User: An arginine in a loop, with an aspartate two places away on either side, marks this site on the IrrE N-terminal-like domain-containing protein of Candidatus Synechococcus spongiarum.

The target sequence is: MPLATPWQHGYALARSLRHALSYGDSRFDFTAPGQPALHYWETAMPSSRMEGLVSAGGPACAITSQRRETAKRFVLARALGDYIGRSDAGLGILTSMDTARQARSRAFAAELLAPAESLRPRLADQGVNVHDLGQEFDVSTQLINHQITNHGLPQPYSSSAHG

The starting nanobody is: QVQLVESGGGLVQVGGSLRLSCVVSGSIPPNSWMGWYRQAPGKRREMVADINSGGSPRYAGSVKGRFTISRDNAKKTSYLQMNNVKPEDTGVYYCRLTGKGSYWGQGTQVTVSS

Predicted structure:
Amino acid sequence: MPLATPWQHGYALARSLRHALSYGDSRFDFTAPGQPALHYWETAMPSSRMEGLVSAGGPACAITSQRRETAKRFVLARALGDYIGRSDAGLGILTSMDTARQARSRAFAAELLAPAESLRPRLADQGVNVHDLGQEFDVSTQLINHQITNHGLPQPYSSSAHG
Amino acid sequence: QVQLVESGGGLVQVGGSLRLSCVVSGSIPPNSWMGWYRQAPGKRREMVADINSGGSPRYAGSVKGRFTISRDNAKKTSYLQMNNVKPEDTGVYYCRLTGKGSYWGQGTQVTVSS
Repeated sequence: MPLATPWQHGYALARSLRHALSYGDSRFDFTAPGQPALHYWETAMPSSRMEGLVSAGGPACAITSQRRETAKRFVLARALGDYIGRSDAGLGILTSMDTARQARSRAFAAELLAPAESLRPRLADQGVNVHDLGQEFDVSTQLINHQITNHGLPQPYSSSAHG
Repeated sequence: QVQLVESGGGLVQVGGSLRLSCVVSGSIPPNSWMGWYRQAPGKRREMVADINSGGSPRYAGSVKGRFTISRDNAKKTSYLQMNNVKPEDTGVYYCRLTGKGSYWGQGTQVTVSS
């Protein structure tokens, strides 16, 4: 078994997908032509710990709670990762729990939306901070910070205007 | 080699309009984003707008409703239509292409005068 951890499996899958779709350093676009669509619906979830549902088979579909655009993108990316990386045909349940499956989908989503090797040169740019990168990739600053930590990326240039 | 050349900058009165253009030399990847950033003296370079290859735009909140980004894939060109400009829109405007790599233009100055 070559992959030891759920995080590494998630990263590898995200990198493979980005490569197959020729994304390079571009922000991931769920609506881009020529790739499978992820259909989704926003609805309230039965529990605050349930963040989304992913279709059992057929076209990739997800249901997620109503959220800010960055949070929605993260759950949709998790849904995509769970759909393509799963070993069974059951419904995918996305939760806030610390299980191997949830860790894999979170790592996949982080790397799909804000790939470490795209962030690295941007973090070296003069005057770039975490908020700028969150805007650039349309993700939360929390996701950017997690990528910096988890991949050992350079700390961003700080300005007093951002604190 | 990919190069980006901005044009259309200049002096514009408050409330006026200006159109910026960015021409790309070289190949443009199919999943590319063309964007516009701006930098005022003493401030960070900030995103203004970007647009994917399919024509779906995104805007910074400070310019939404006033600026319009478009792209012409056949001409390898993006356009930023700046309407109802304000003094805070003053700065150097840079175009950017992301795809297989990230490329920046040299910048074009926009100055909004009262």

How do they meet?

Model: That arginine is target Arg27, which pairs with binder Asp50 while CDR1 and CDR3 contact the same loop. Binder Arg44, Met47 and Arg96 reach the target's helical Asp132, Gln135 and Glu136, respectively. Numbering is sequential along each chain, not an antibody scheme. All structures and binding effects here come from prediction, not laboratory measurement.

User: Is Asn52→Leu/Arg96→His/Ser102→Tyr something I'd regret ordering?

Model: Probably; predicted binding gets much worse. No reliable pose emerges. Leucine cannot supply Asn52's hydrogen bond to target Asp29, and mostly neutral histidine is a poor substitute in Arg96's salt bridge with target Glu136.

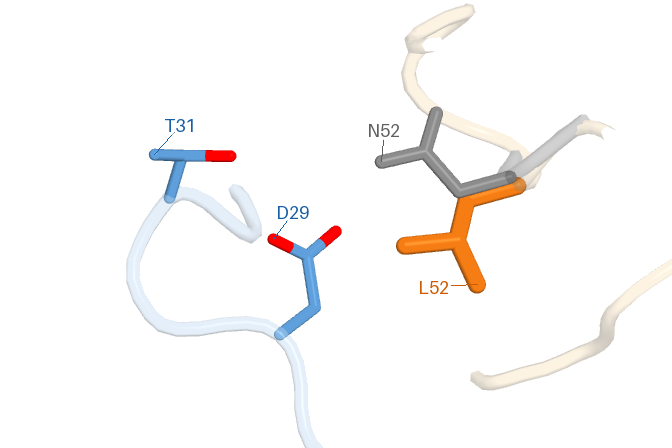
Asn52→Leu overlaid on the earlier pose near target Asp29 and Thr31, with the old side chain gray, the new orange and target residues blue. Dashes in these pictures mark polar contacts in a single prediction; a bond that most other predictions lack is treated as absent in the text.

User: True or false: Asn31→Phe/Asp50→Trp/Lys100→Gln makes a weaker binder.

Model: True, it is predicted to be far weaker. Its placement is uncertain, but the aromatic rings remove both the charge that paired with target Arg27 and the amide beside target Leu21's backbone, either of which could matter.

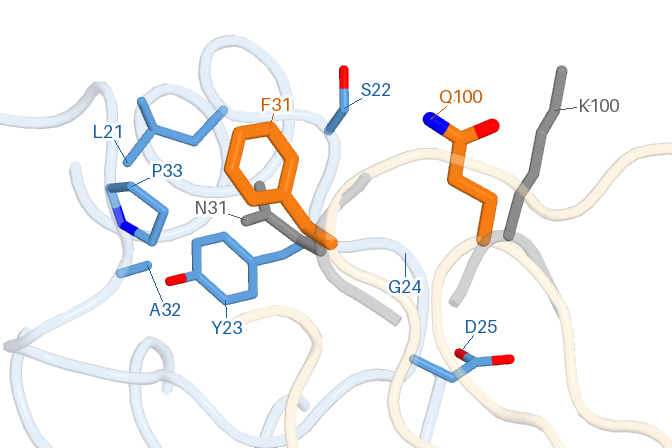
Asn31→Phe/Lys100→Gln overlaid on the earlier pose near target Leu21 through Asp25.

User: State how Arg58→Lys/Lys100→Arg/Ser102→Arg alters the interaction.

Model: The modelled interaction is diminished. In CDR2, Lys58 pairs with target Asp138 but gives up arginine's hydrogen bonds to the backbone of target Gln135 and Glu136. Binder Arg102 bridges to target Asp25 and Glu136, yet approaches positive Arg122, which may offset those gains.

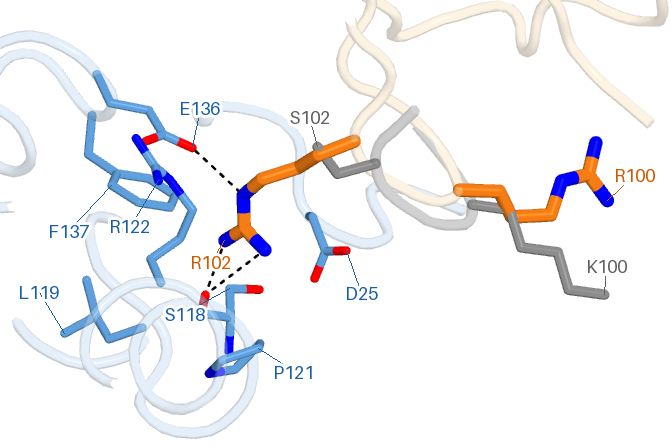
Ser102→Arg/Lys100→Arg near target Asp25, Arg122 and Glu136.

User: Would Trp33→Arg/Ser102→Asp strengthen the grip?

Model: No, the predicted grip weakens sharply, with no dependable pose. Trp33, in CDR1, rests against target Ser26, Arg27 and Asp29. An arginine there might repel Arg27, as Asp102 might repel target Asp25.

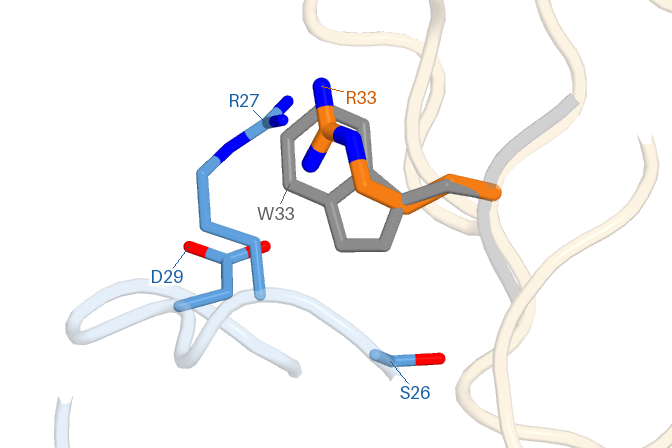
Trp33→Arg overlaid on the earlier pose near target Ser26, Arg27 and Asp29.

User: Is Asp50→Gly/Arg96→Lys/Gly99→Gln expected to keep, gain or lose binding?

Model: It is likely to lose binding, and its position is unresolved. Lysine preserves the charge at 96, whereas glycine removes Asp50's salt bridge to target Arg27. That is a plausible cause, though not an isolated one.

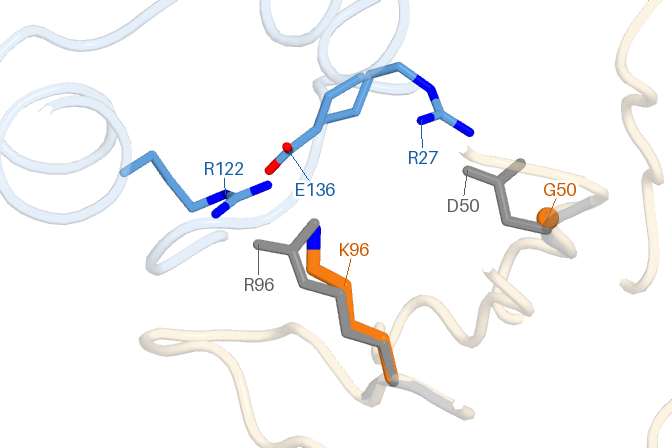
Arg96→Lys/Asp50→Gly overlaid on the earlier pose near target Arg27, Arg122 and Glu136.

User: Does Trp33→Asp/Arg96→Lys/Ser102→Asn bind more tightly than the incumbent, our best so far?

Model: Yes, much more tightly in the prediction, and it becomes the incumbent. Asp33 keeps tryptophan's hydrogen bond to the backbone of target Arg27 and adds a salt bridge, so two binder aspartates now share that arginine. Lys96 still pairs with target Glu136 but no longer presses against positive Arg122, which Asn102 only grazes. Binder Arg58 also gains a bridge to target Asp138. Better charge matching may explain the gain, but the three replacements share the credit.

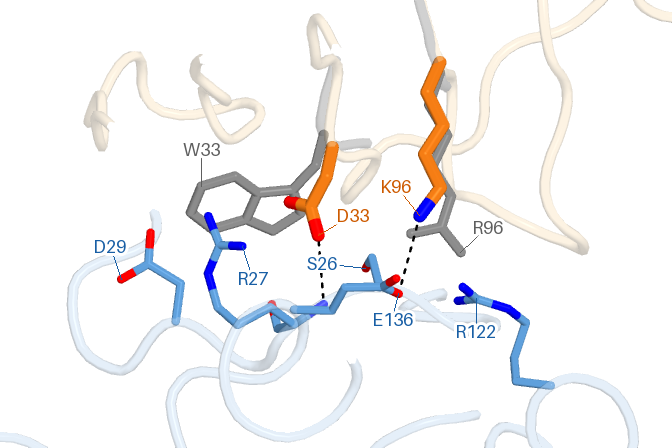
Trp33→Asp/Arg96→Lys near target Arg27, Arg122 and Glu136.

User: Would I regret ordering Asn52→Ser/Gly54→Ser/Gly101→Met?

Model: Probably; predicted binding gets worse. Both CDR2 serines hydrogen-bond to target Asp29, but Met101 loses glycine's backbone bond to target Asp25. Binder Lys96 also loses its salt bridge, so disturbing CDR3 may cost more than CDR2 gains.

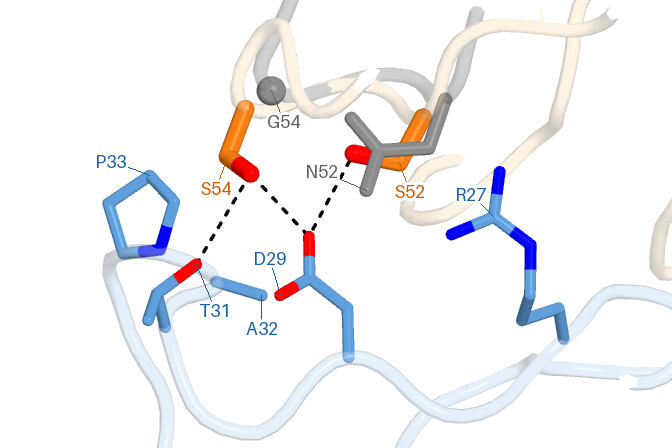
Gly54→Ser/Asn52→Ser near target Asp29 and Thr31.

User: True or false: Asp33→Tyr/Gly101→Ser weakens binding.

Model: True, and by a wide margin in the model. Tyr33 hydrogen-bonds to target Asp29 but cannot form aspartate's salt bridge with Arg27. Even the small Ser101 lets go of target Asp25.

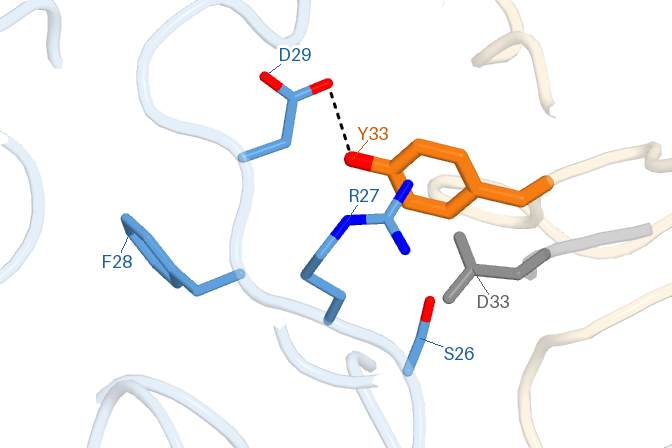
Asp33→Tyr near target Arg27 and Asp29.

User: State what Asp33→Tyr/Gly99→Val does to the interaction.

Model: The computed interaction is greatly diminished. Val99 keeps the backbone bond to target Asp25, and Tyr33 still lies against target Ser26 and Arg27. The missing salt bridge, common to both Tyr33 variants, is the likeliest explanation.

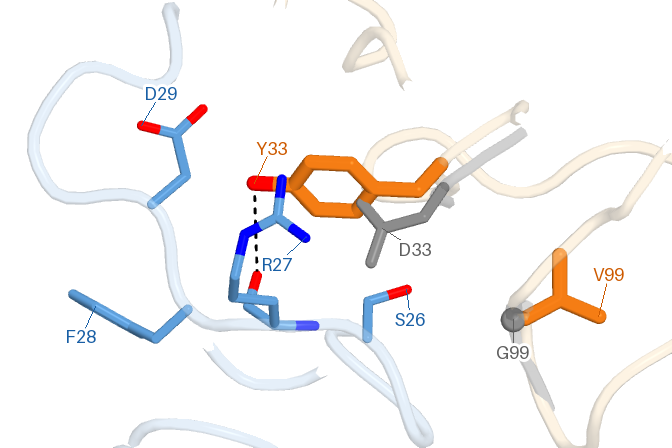
Asp33→Tyr/Gly99→Val near target Ser26 through Asp29.

User: Would Asp33→Trp/Arg58→Phe strengthen the grip?

Model: No, it is predicted to weaken greatly, leaving no trustworthy pose. These uncharged rings can replace neither Asp33's salt bridge to target Arg27 nor Arg58's to target Asp138.

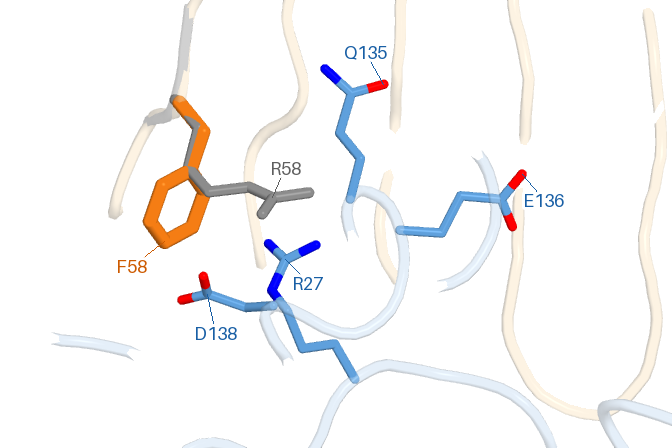
Arg58→Phe overlaid on the earlier pose near target Arg27, Gln135 and Asp138.

User: Should Ser32→Glu/Gly99→Pro keep, gain or lose binding?

Model: It is likely to lose binding. Proline has no backbone NH, and the bond from position 99 to target Asp25 disappears. Pro99 reaches target Arg122 and Phe137 in a shifted pose, but binder Asn31 loses its hydrogen bonds and Glu32 finds no lasting partner.

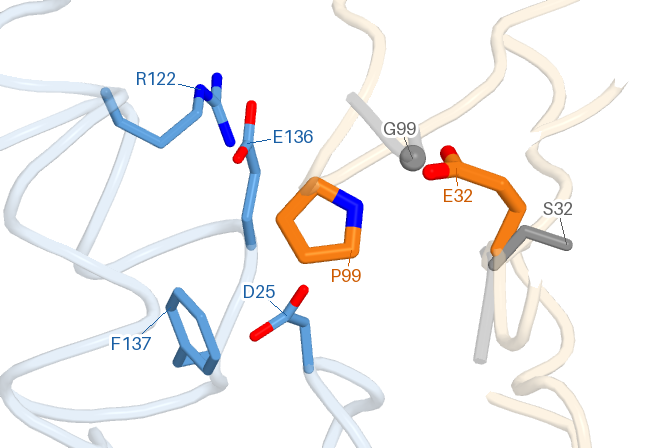
Gly99→Pro/Ser32→Glu near target Asp25, Arg122 and Phe137, with the old binder overlaid on the new pose.

User: Does Gly54→Glu/Lys96→Arg/Gly101→Thr bind more tightly than the incumbent?

Model: No; predicted binding is far weaker, and the pose is doubtful. Arginine at 96 paired with target Glu136 in the starting design, so suspicion falls more on the two lost glycines, especially Gly101 beside target Asp25.

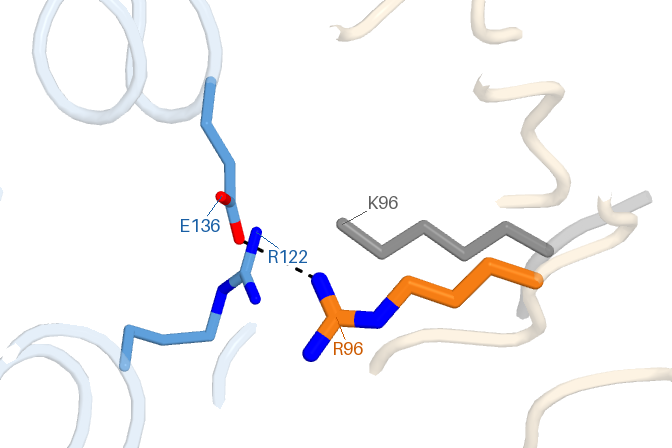
Lys96→Arg near target Arg122 and Glu136.

User: Is Gly101→Leu/Asn102→Tyr an order I'd regret?

Model: Probably; expected binding gets much worse. No convincing pose remains to explain it. Two bulky side chains may distort CDR3 where it passes target Asp25 and Arg122.

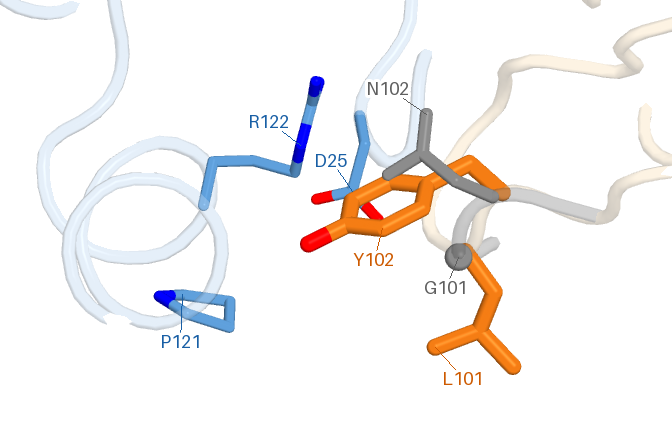
Asn102→Tyr/Gly101→Leu overlaid on the earlier pose near target Asp25, Pro121 and Arg122.

User: True or false: Gly99→Ser/Lys100→Tyr makes a weaker binder.

Model: False, it is predicted to be stronger and becomes the incumbent. Ser99 preserves the backbone bond to target Asp25. Where Lys100 only brushed that residue, Tyr100 lies against target Gly24, whose lack of a side chain may leave room for a ring. Binder Asn102 also settles against target Arg122. Neither replacement is tested alone.

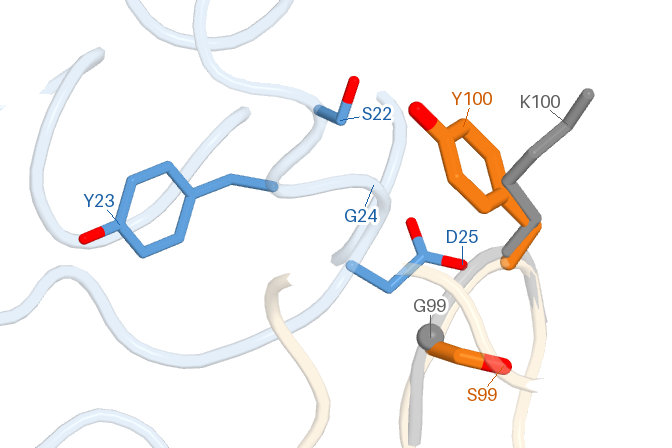
Gly99→Ser/Lys100→Tyr near target Gly24 and Asp25.

User: State how Asn52→Tyr/Arg58→Tyr/Ser99→Lys changes the interaction.

Model: The predicted interaction is strongly diminished. The pose shifts, with Tyr52 hydrogen-bonding to target Arg73 and Asp138 instead of Asp29, and Lys99 reaching target Ser22. Tyr58 loses arginine's salt bridge to Asp138 and its bond to Gln135, which the new contacts apparently cannot repay.

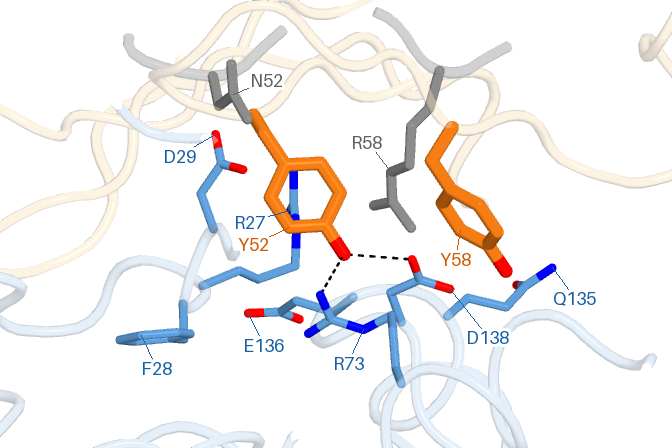
Arg58→Tyr/Asn52→Tyr near target Asp29, Arg73 and Asp138.

User: Would Asn31→Ser/Gly101→Arg tighten the grip?

Model: No, the modelled grip is far weaker. Ser31 reproduces asparagine's contacts with target Leu21, Tyr23 and Ser26. Arg101 loses the backbone bond to target Asp25 despite its complementary charge, and binder Tyr100 and Asn102 lose their packing. This suggests that the loop's shape depends on glycine.

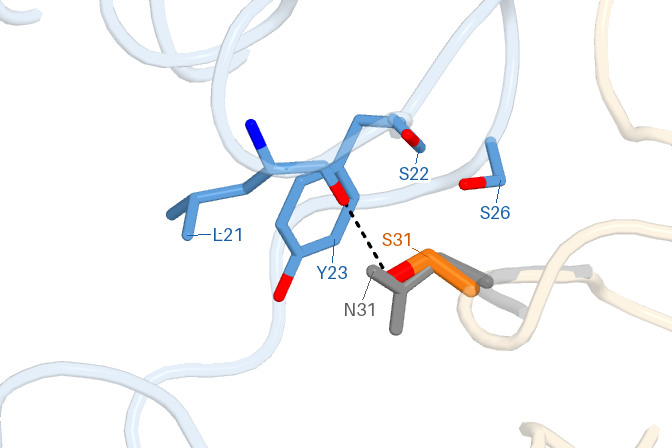
Asn31→Ser near target Leu21, Tyr23 and Ser26.

User: Is Asp33→Glu/Asn52→Ser/Ser99→Asp expected to keep, gain or lose binding?

Model: It is likely to lose a great deal, with no credible pose. Glutamate may be too long to reproduce Asp33's fit with target Arg27, and Asp99 may repel target Asp25.

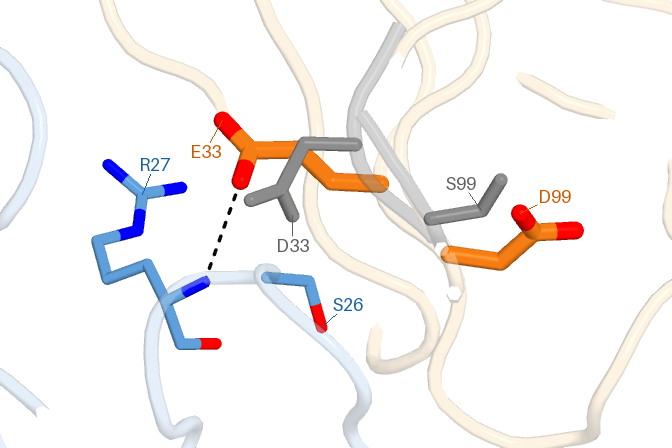
Asp33→Glu/Ser99→Asp overlaid on the earlier pose near target Ser26 and Arg27.

User: Which design comes out best?

Model: The incumbent carrying Trp33→Asp/Arg96→Lys/Gly99→Ser/Lys100→Tyr/Ser102→Asn. It is predicted to bind far better than the start, with a confidently modelled interface.

Its sequence is: QVQLVESGGGLVQVGGSLRLSCVVSGSIPPNSDMGWYRQAPGKRREMVADINSGGSPRYAGSVKGRFTISRDNAKKTSYLQMNNVKPEDTGVYYCKLTSYGNYWGQGTQVTVSS

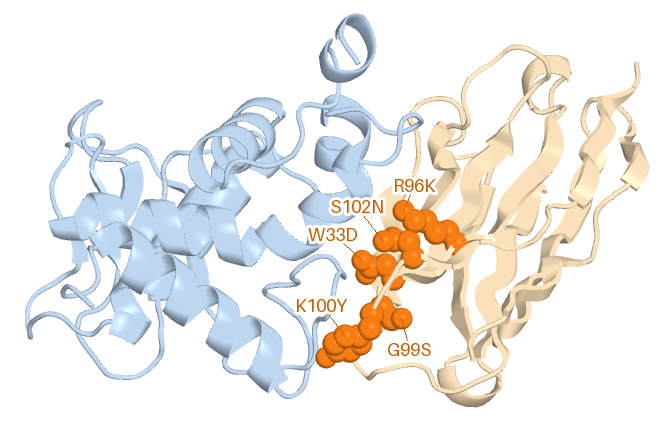
The whole final complex, with the target pale blue, the binder pale orange and side chains that differ from the start as orange spheres.

User: What does this target want from a binder?

Model: The predictions favor short acidic side chains at binder positions 33 and 50, both pairing with target Arg27. Around them, they favor positive partners for the target's acids: Arg44 for Asp132, Arg58 for Asp138 and Lys96 for Glu136. Small polar residues at binder 31 and 52 supply hydrogen bonds to the backbone of target Leu21 and to Asp29.

In CDR3, the favored arrangement holds target Asp25 through the backbone of Ser99 and Gly101, with Tyr100 against target Gly24 and neutral Asn102 against target Arg122.

The predictions disfavor replacing binder Gly101, putting proline at 99, adding positive charge beside target Arg27 or Arg122, and trading the polar contacts at binder 31, 33, 50, 52 or 58 for large hydrophobic or aromatic groups. Since every round combines replacements, these preferences for single positions remain inferences.